The starting design is a 67-residue minibinder that lays two helices against its target, protein-arginine-phosphatase from Bacillales. All structures and binding outcomes here are computed, and none has been measured.

Target sequence: MILYRVLFVCTGNTCRSAMAEALFRHRLEQEGIKGIEIRSAGVAAIPGGSASEGAIKALAKRNIPGDTHVSKPLDENLVRSSDLILTMTGSHKKAVVHLFPFAMDRTFTLKEFVDDDPTADIYDPYGGDDTIYEACARELEEVLSRLLQKLREHADN

Starting binder sequence: NERLRRYPEALVQQARFIIAMMEVMEREGEGSPDARDDRRLLEEAMRRFAELLPLFLRELEEDRRRQ

The two are predicted to dock like this:
Amino acid sequence: MILYRVLFVCTGNTCRSAMAEALFRHRLEQEGIKGIEIRSAGVAAIPGGSASEGAIKALAKRNIPGDTHVSKPLDENLVRSSDLILTMTGSHKKAVVHLFPFAMDRTFTLKEFVDDDPTADIYDPYGGDDTIYEACARELEEVLSRLLQKLREHADN
Amino acid sequence: NERLRRYPEALVQQARFIIAMMEVMEREGEGSPDARDDRRLLEEAMRRFAELLPLFLRELEEDRRRQ
């Protein structure tokens, strides 16, 4: 049974949000946590595309298959069906809230949600080499560990 | 054809995002601390729209040929 839905948002849904989805879903599985559904979307995604090669390689180093990712455009149905919307940057957050003002109270940047730092963004690895994608994956792992801690604190209360 | 349904929906959503970014940037002005990042995101969205439109037109031509 799905009790809570988290949506990660970036631009194309091939790099940051695809990696965030895969990494967080994997972490939840490792922790034996059920009832949380993880999805991702892009504000300018081409429907049906693959994750970028750099994202797939970074995930593969962690034994996470990334070649099954299918990019999705962000739409009203995804927004309405999500309990928490986590954008990679402040610019994404502003646009999402502008487009879907009814979701304002559940839309945050990922770093703002976990660290109360509204100016911190996840760096865009697009167009970079494998080192840049690996750095992005490491940053996401750190932030997602804090996300998990934050979500468990809410569930305990 | 699923692409003939999905591509125009995605193009509409991308256009809405582009307009939303333009409106946000107009409201906040060029002096905003976010202005450079907002502009970069708008330009990326515009490039992605320009990528998707030919894919849709190609699917539309293929569908017409099958009729």

On the binder's first helix, Arg6, Tyr7 and Ala10 rest on the target's Pro47, and Gln14 hydrogen bonds to the backbone of the same loop at Ala44 and Ala45. Further along, binder residues Phe17 through Glu28 face the target helix carrying Lys94, Ala95, His98 and Leu99. On the binder's second helix, Asp34 and Asp38 form salt bridges with target Lys94, while Leu41, Glu44 and Arg48 lie near target Thr11.

Every mutation is in the binder. Each mutant is built on the best design so far and compared with it, beginning with the starting design.

What do Glu23Phe and Arg27Ala do together?

Result: Predicted binding is weaker. Glu23 hydrogen bonds to the target's His98, whereas phenylalanine can only lie against it. Arg27 just grazes that histidine, and alanine makes no lasting contact. The lost hydrogen bond is a plausible cause, though either mutation could contribute.

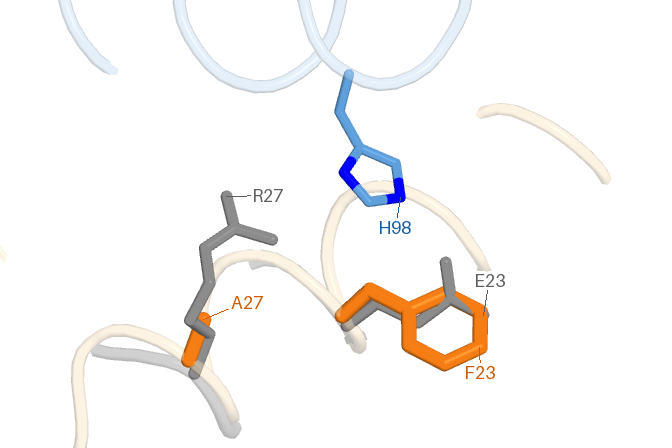
Glu23Phe and Arg27Ala beside target His98, with old side chains in gray, new ones in orange and target residues in blue. Each close-up shows one of several predicted models, with close polar atoms joined by dashes; the text goes by what most predictions agree on, which may be fewer bonds.

What about Glu23Lys alone?

Result: Predicted affinity decreases. Lysine touches target His98 without the hydrogen bond, suggesting that this histidine prefers an acceptor such as a carboxylate. The first helix also shifts, with Arg6, Tyr7 and Ala10 all leaving target Pro47.

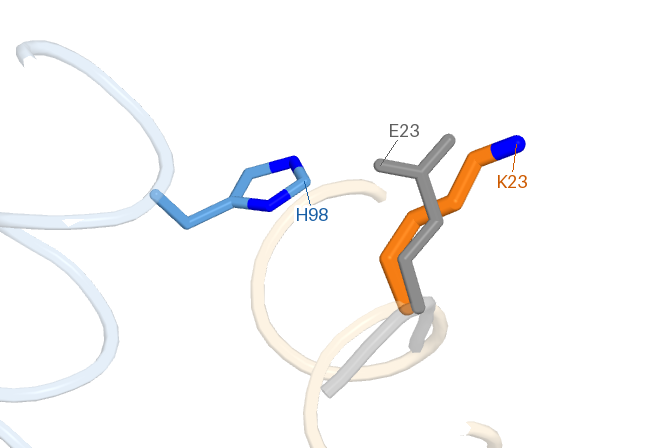
Glu23Lys next to the target's His98.

How does the pair Ala10Ile and Ala20Thr fare?

Result: It is predicted to bind far more weakly. Ile10 reaches target Pro73 as well as Pro47, but binder Arg6 and Tyr7 lose Pro47. Thr20 keeps alanine's contact with target His98 and gives up Leu99. Both new side chains branch close to the backbone and may crowd places where the helix sits near the target.

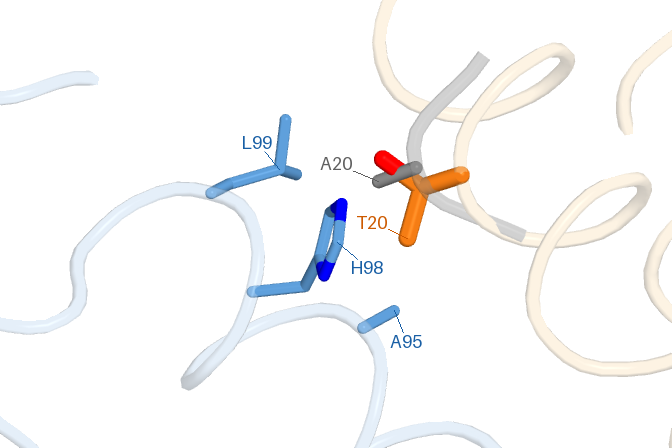
Ala20Thr with target Ala95, His98 and Leu99.

What happens with Asp38Met and Arg48Asn?

Result: Predicted affinity increases, and this becomes the best design so far. Asp38 gives up a hydrogen bond to target Ser91 and a salt bridge with Lys94, and methionine only brushes those residues. Arg48 lies on target Thr11, Gly12 and Ala44, whereas the shorter asparagine hydrogen bonds to the Ala44 backbone. Binder Glu51 also gains contact with target Ile46. An amide suits exposed backbone, which may explain the gain, but the two mutations cannot be judged separately.

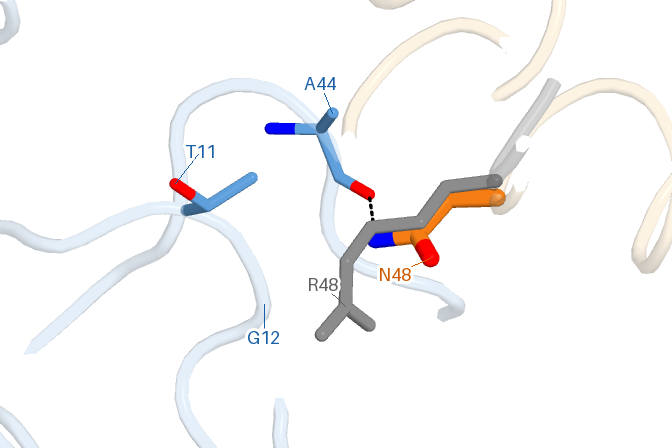
Arg48Asn near target Thr11, Gly12 and Ala44.

How does Gln13Leu compare?

Result: This mutant is predicted to bind more tightly, so Leu13 is carried forward. In the preceding design Gln13 hydrogen bonds to the backbone of target Leu74. Leucine instead nestles against target Pro73 and Asp75. Nonpolar contact seems worth more here than a hydrogen bond that water could equally supply.

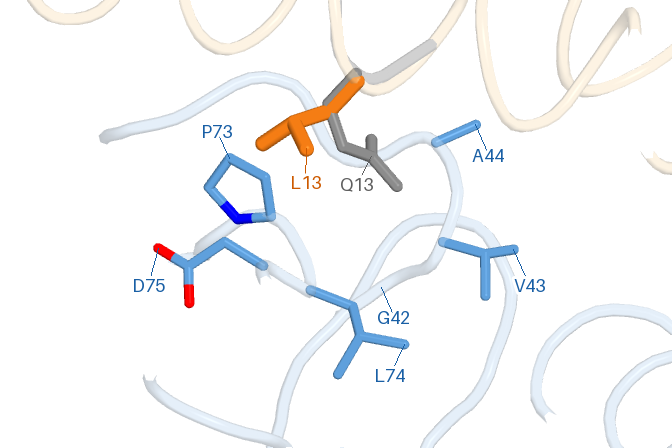
Gln13Leu with target residues including Pro73, Leu74 and Asp75.

What follows from Met38Ala with Asn48Val?

Result: Predicted affinity decreases sharply. Ala38 loses methionine's light touch on target Ser91 and Lys94. Val48 touches target Ala44, but its side chain cannot hydrogen bond to the backbone, and binder Gln14 also loses its bonds to Ala44 and Ala45. The loop's polar groups may be left short of partners, although the shortening at position 38 could matter too.

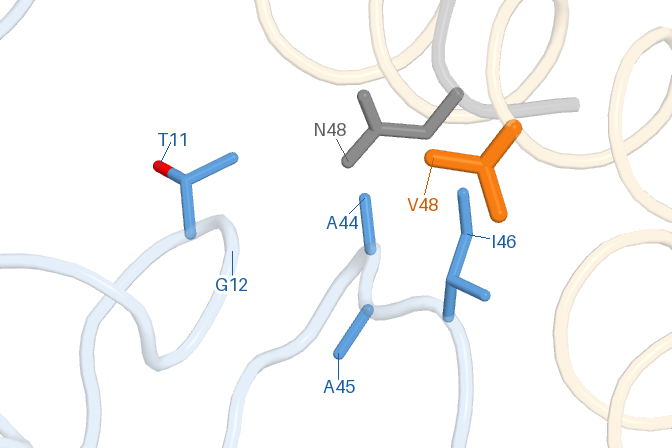
Asn48Val with target Thr11, Gly12, Ala44, Ala45 and Ile46.

What is the effect of Phe17Leu and Arg27Glu?

Result: The pair is expected to hurt binding. Phe17 spans target Val43, Ala95 and Leu99, while leucine leaves the helix residues and sits on Val43 and Ala44. Binder Gln14 loses its hydrogen bond to Ala44, perhaps because leucine intrudes. Glu27 has no lasting target contact.

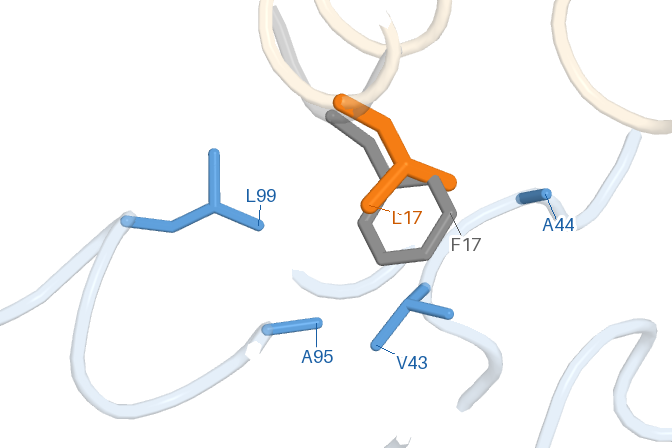
Phe17Leu among target Val43, Ala44, Ala95 and Leu99.

What do Ala10Leu and Asp37Leu produce?

Result: Predicted binding is much weaker. Ala10 rests on target Pro47, and Asp37 lies near the like-charged target Asp121. The mutant cannot be placed on the target with any confidence, so there are no new contacts to interpret. As with isoleucine, extra bulk at position 10 is a suspect, but it is unproven.

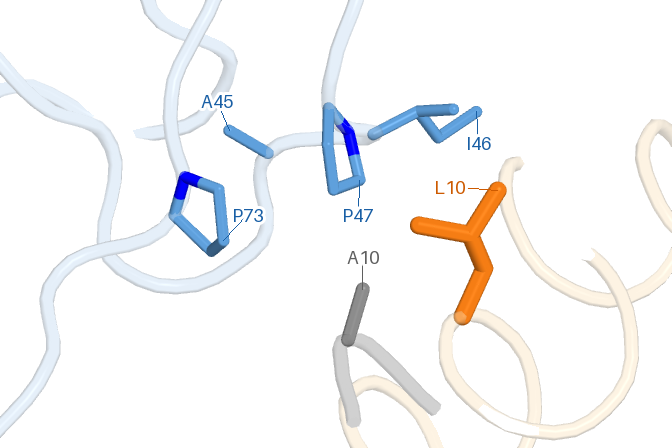
Ala10Leu with target Ala45, Ile46, Pro47 and Pro73.

How does Arg6Lys combined with Phe17Leu perform?

Result: Predicted affinity decreases by a large margin. Both arginine and lysine at position 6 only skim target Pro47. Leu17 again trades target Ala95 and Leu99 for Ala44, and binder Gln14 switches its backbone bonding from Ala44 and Ala45 to Val43. The contacts do not show why this loss exceeds that of the earlier Leu17 mutant.

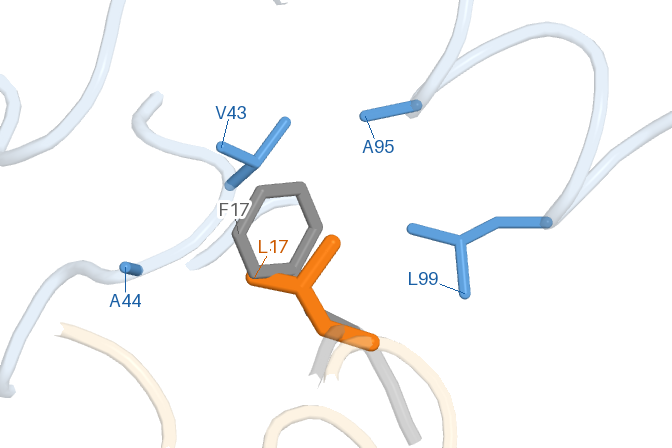
Phe17Leu beside target Val43, Ala44, Ala95 and Leu99.

What comes of Gln14Phe and Asp34Leu?

Result: Together they are expected to hurt binding severely. Phe14 covers target Ala44 and Ala45 without glutamine's backbone hydrogen bonds. Leu34 touches target Lys94 but cannot form aspartate's salt bridge. Each swaps a matched polar interaction for nonpolar contact, and either could account for the loss.

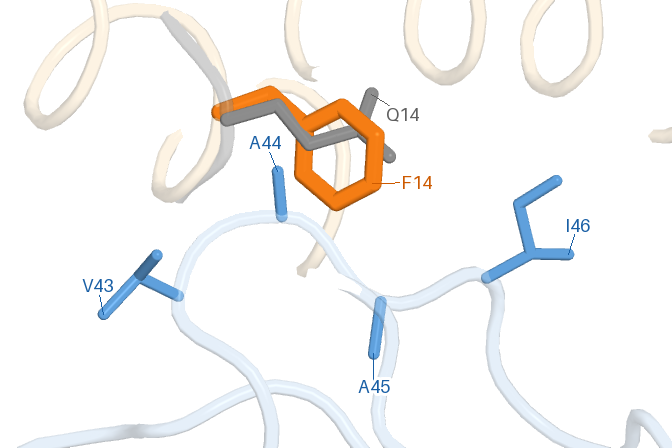
Gln14Phe along the target loop from Val43 to Ile46.

What about Phe17Asn with Glu23Arg?

Result: The mutant is predicted to bind much more weakly. Asn17 hydrogen bonds to the backbone of target Val43 and touches Leu99, but brings a polar group into a largely nonpolar patch. Arg23 touches target His98 without glutamate's hydrogen bond, as phenylalanine and lysine do. Both mutations may be costly.

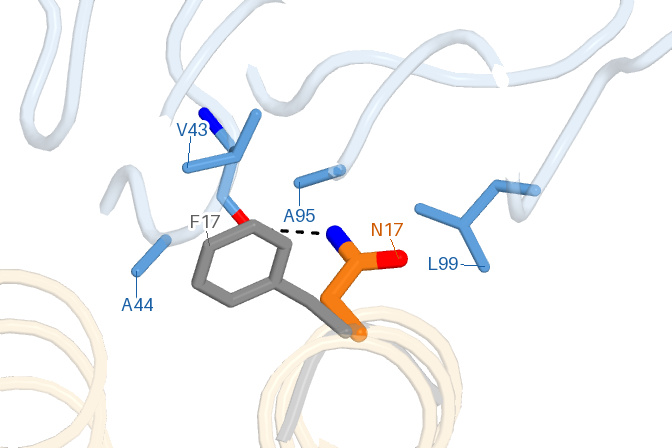
Phe17Asn with target Val43, Ala44, Ala95 and Leu99.

What does Glu28Gln do?

Result: Predicted binding is weaker. Glu28 lies along target Lys94 and forms a salt bridge with it, while glutamine hardly meets the lysine. The two side chains are nearly the same shape, so the missing charge is the likely cause.

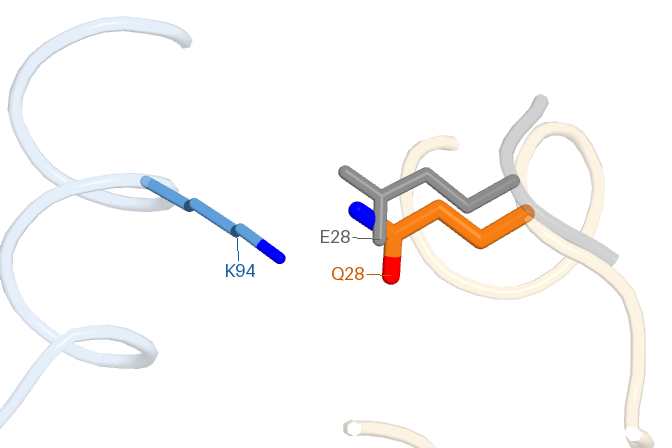
Glu28Gln next to target Lys94.

And Glu28Asp?

Result: Predicted affinity is essentially unchanged, and Glu28 stays. The shorter aspartate no longer lies along target Lys94 but preserves the salt bridge. Taken with glutamine, this suggests that charge matters more than length here.

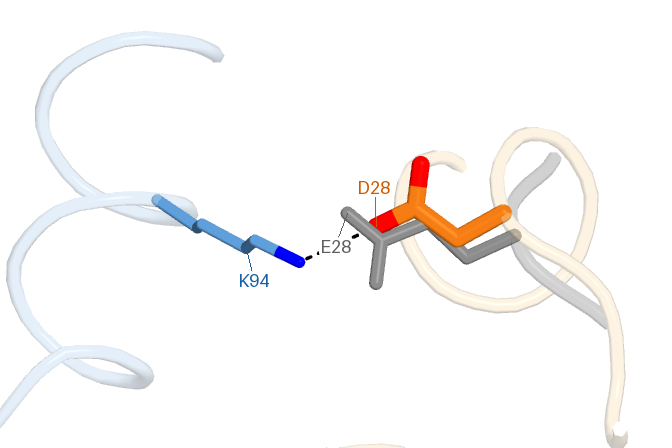
Glu28Asp next to target Lys94.

How does Ala20Met fare?

Result: Predicted affinity decreases. Methionine adds target Ala95 to alanine's contacts with His98 and Leu99. However, binder Glu23 loses its hydrogen bond to His98, and Leu13 slips off target Pro73. The larger side chain probably displaces its neighbors, costing more than the added contact returns.

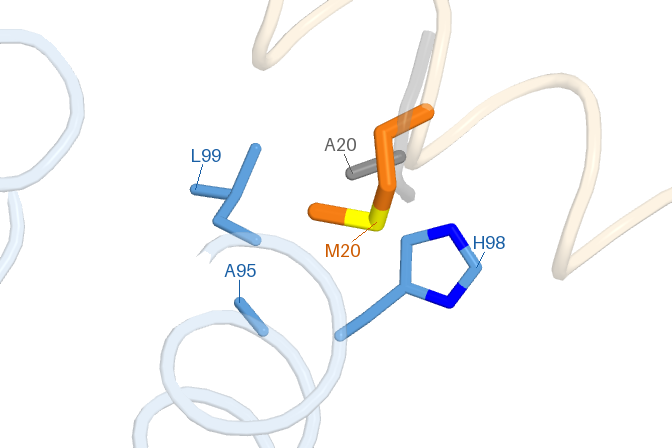
Ala20Met against target Ala95, His98 and Leu99.

What happens when Phe17Leu is paired with Glu51Val?

Result: This combination is predicted to bind more weakly. Val51 touches target Ile46, as glutamate does. Leu17 once more settles on target Val43 and Ala44, and binder Gln14 loses its bonds to Ala44 and Ala45. The recurring disturbance points to leucine, though it is never tested alone.

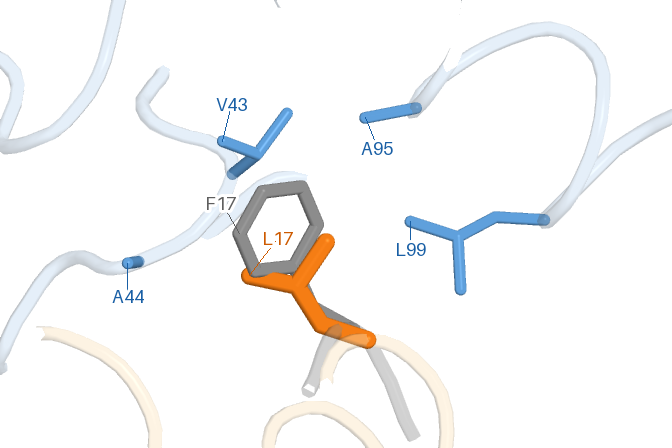
Phe17Leu with target Val43, Ala44, Ala95 and Leu99.

What is the effect of Phe17Ala and Val24Ile?

Result: Predicted binding is stronger, and both mutations join the best design so far. Ala17 gives up phenylalanine's broad contact and only grazes target Val43 and Leu99. Ile24 reaches target Lys94 in addition to the His98 that valine touches. Binder Met38 now presses on target Ser91 and Lys94, and Glu23 on His98. Removing the ring may let the binder settle against the target helix, but neither mutation can claim the credit alone.

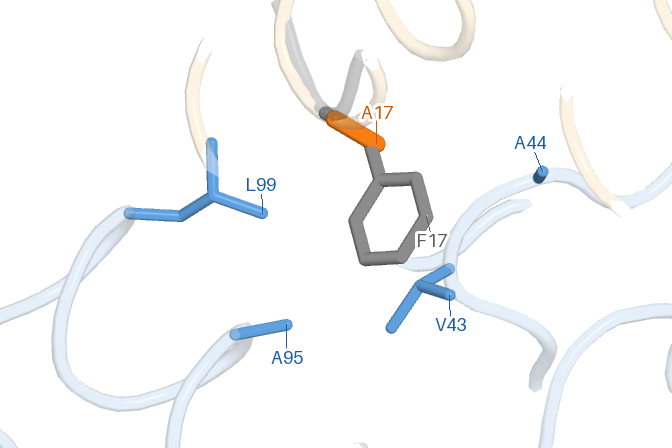
Phe17Ala among target Val43, Ala44, Ala95 and Leu99.

How do Ala17Leu and Leu52Arg compare?

Result: Predicted affinity decreases steeply. Leu17 moves onto target Val43 and Ala44, and binder Gln14 again loses its Ala44 hydrogen bond. Leu52 covers target Ile46 and Pro47, whereas arginine keeps only Pro47 and puts a charge beside a nonpolar surface. Both changes plausibly disturb the hold on this loop.

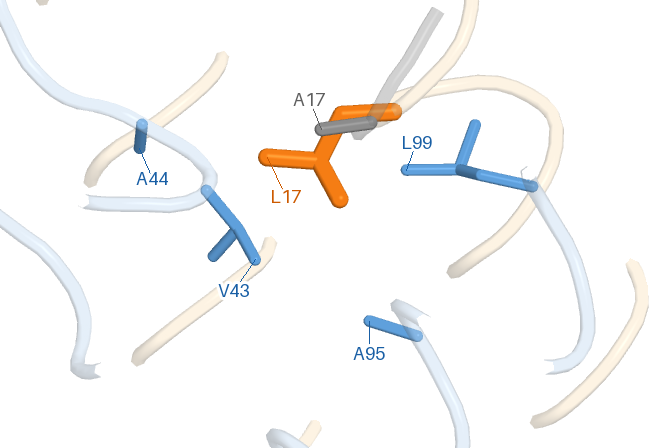
Ala17Leu near target Val43, Ala44, Ala95 and Leu99.

What does Met38Val do by itself?

Result: It is expected to hurt binding greatly. Met38 lies against target Ser91 and Lys94, but valine reaches only Ser91, and binder Glu28 no longer rests along Lys94. Methionine's length and flexibility seem to matter, and valine is also less suited to a helix.

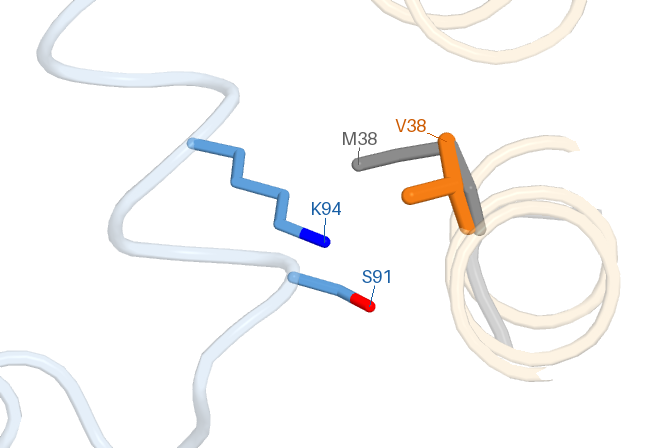
Met38Val with target Ser91 and Lys94.

What about Arg39Gln?

Result: Predicted binding is weaker. Neither side chain makes lasting contact with the target. Far away, binder Arg6 replaces Tyr7 against target Pro47, but the contacts do not explain the loss.

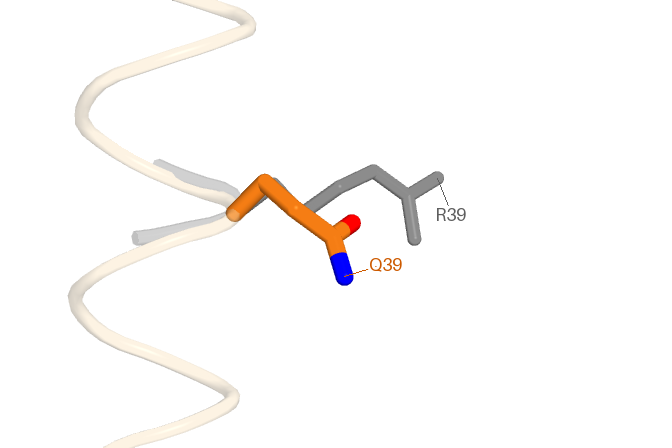
Arg39Gln, with no target residue close enough to be drawn.

The best design overall carries Gln13Leu, Phe17Ala, Val24Ile, Asp38Met and Arg48Asn. It is predicted to bind far more tightly than the starting design, and its interface is modelled with confidence.

Final binder sequence: NERLRRYPEALVLQARAIIAMMEIMEREGEGSPDARDMRRLLEEAMRNFAELLPLFLRELEEDRRRQ

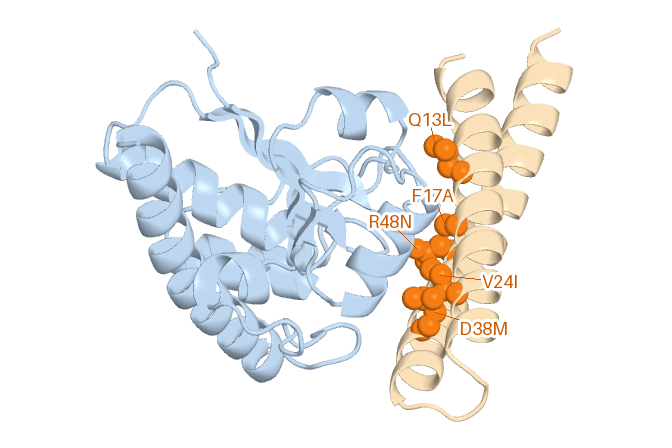
The final complex, with the target in pale blue, the binder in pale orange and side chains that differ from the start as orange spheres.

Along the target's Ala44 to Pro47 loop, the predictions favor amides that bond to the backbone, supplied by binder Gln14 and Asn48, with nonpolar cover from Ala10 and Leu52. Binder Leu13 adds favorable contact near target Asp75. At the target helix, they favor an acid at binder position 28 for Lys94, where glutamate and aspartate do about equally well, and Glu23 as a hydrogen bond partner for His98. The long, flexible Met38 lies on Ser91 and Lys94. Binder Asp34 and Ile24 also meet Lys94, and Leu41 covers target Thr11, Ser91 and His92, though none of these three is tested alone.

The predictions favor keeping alanine at binder positions 10 and 20, and accept it at 17 alongside Ile24. They argue against leucine at 17, neutralizing position 28, a positive charge at 23, valine at 38, and replacing the loop-binding amides with nonpolar groups. Where the evidence comes only from paired mutations, as at positions 10, 14, 17, 48 and 52, these preferences remain tentative.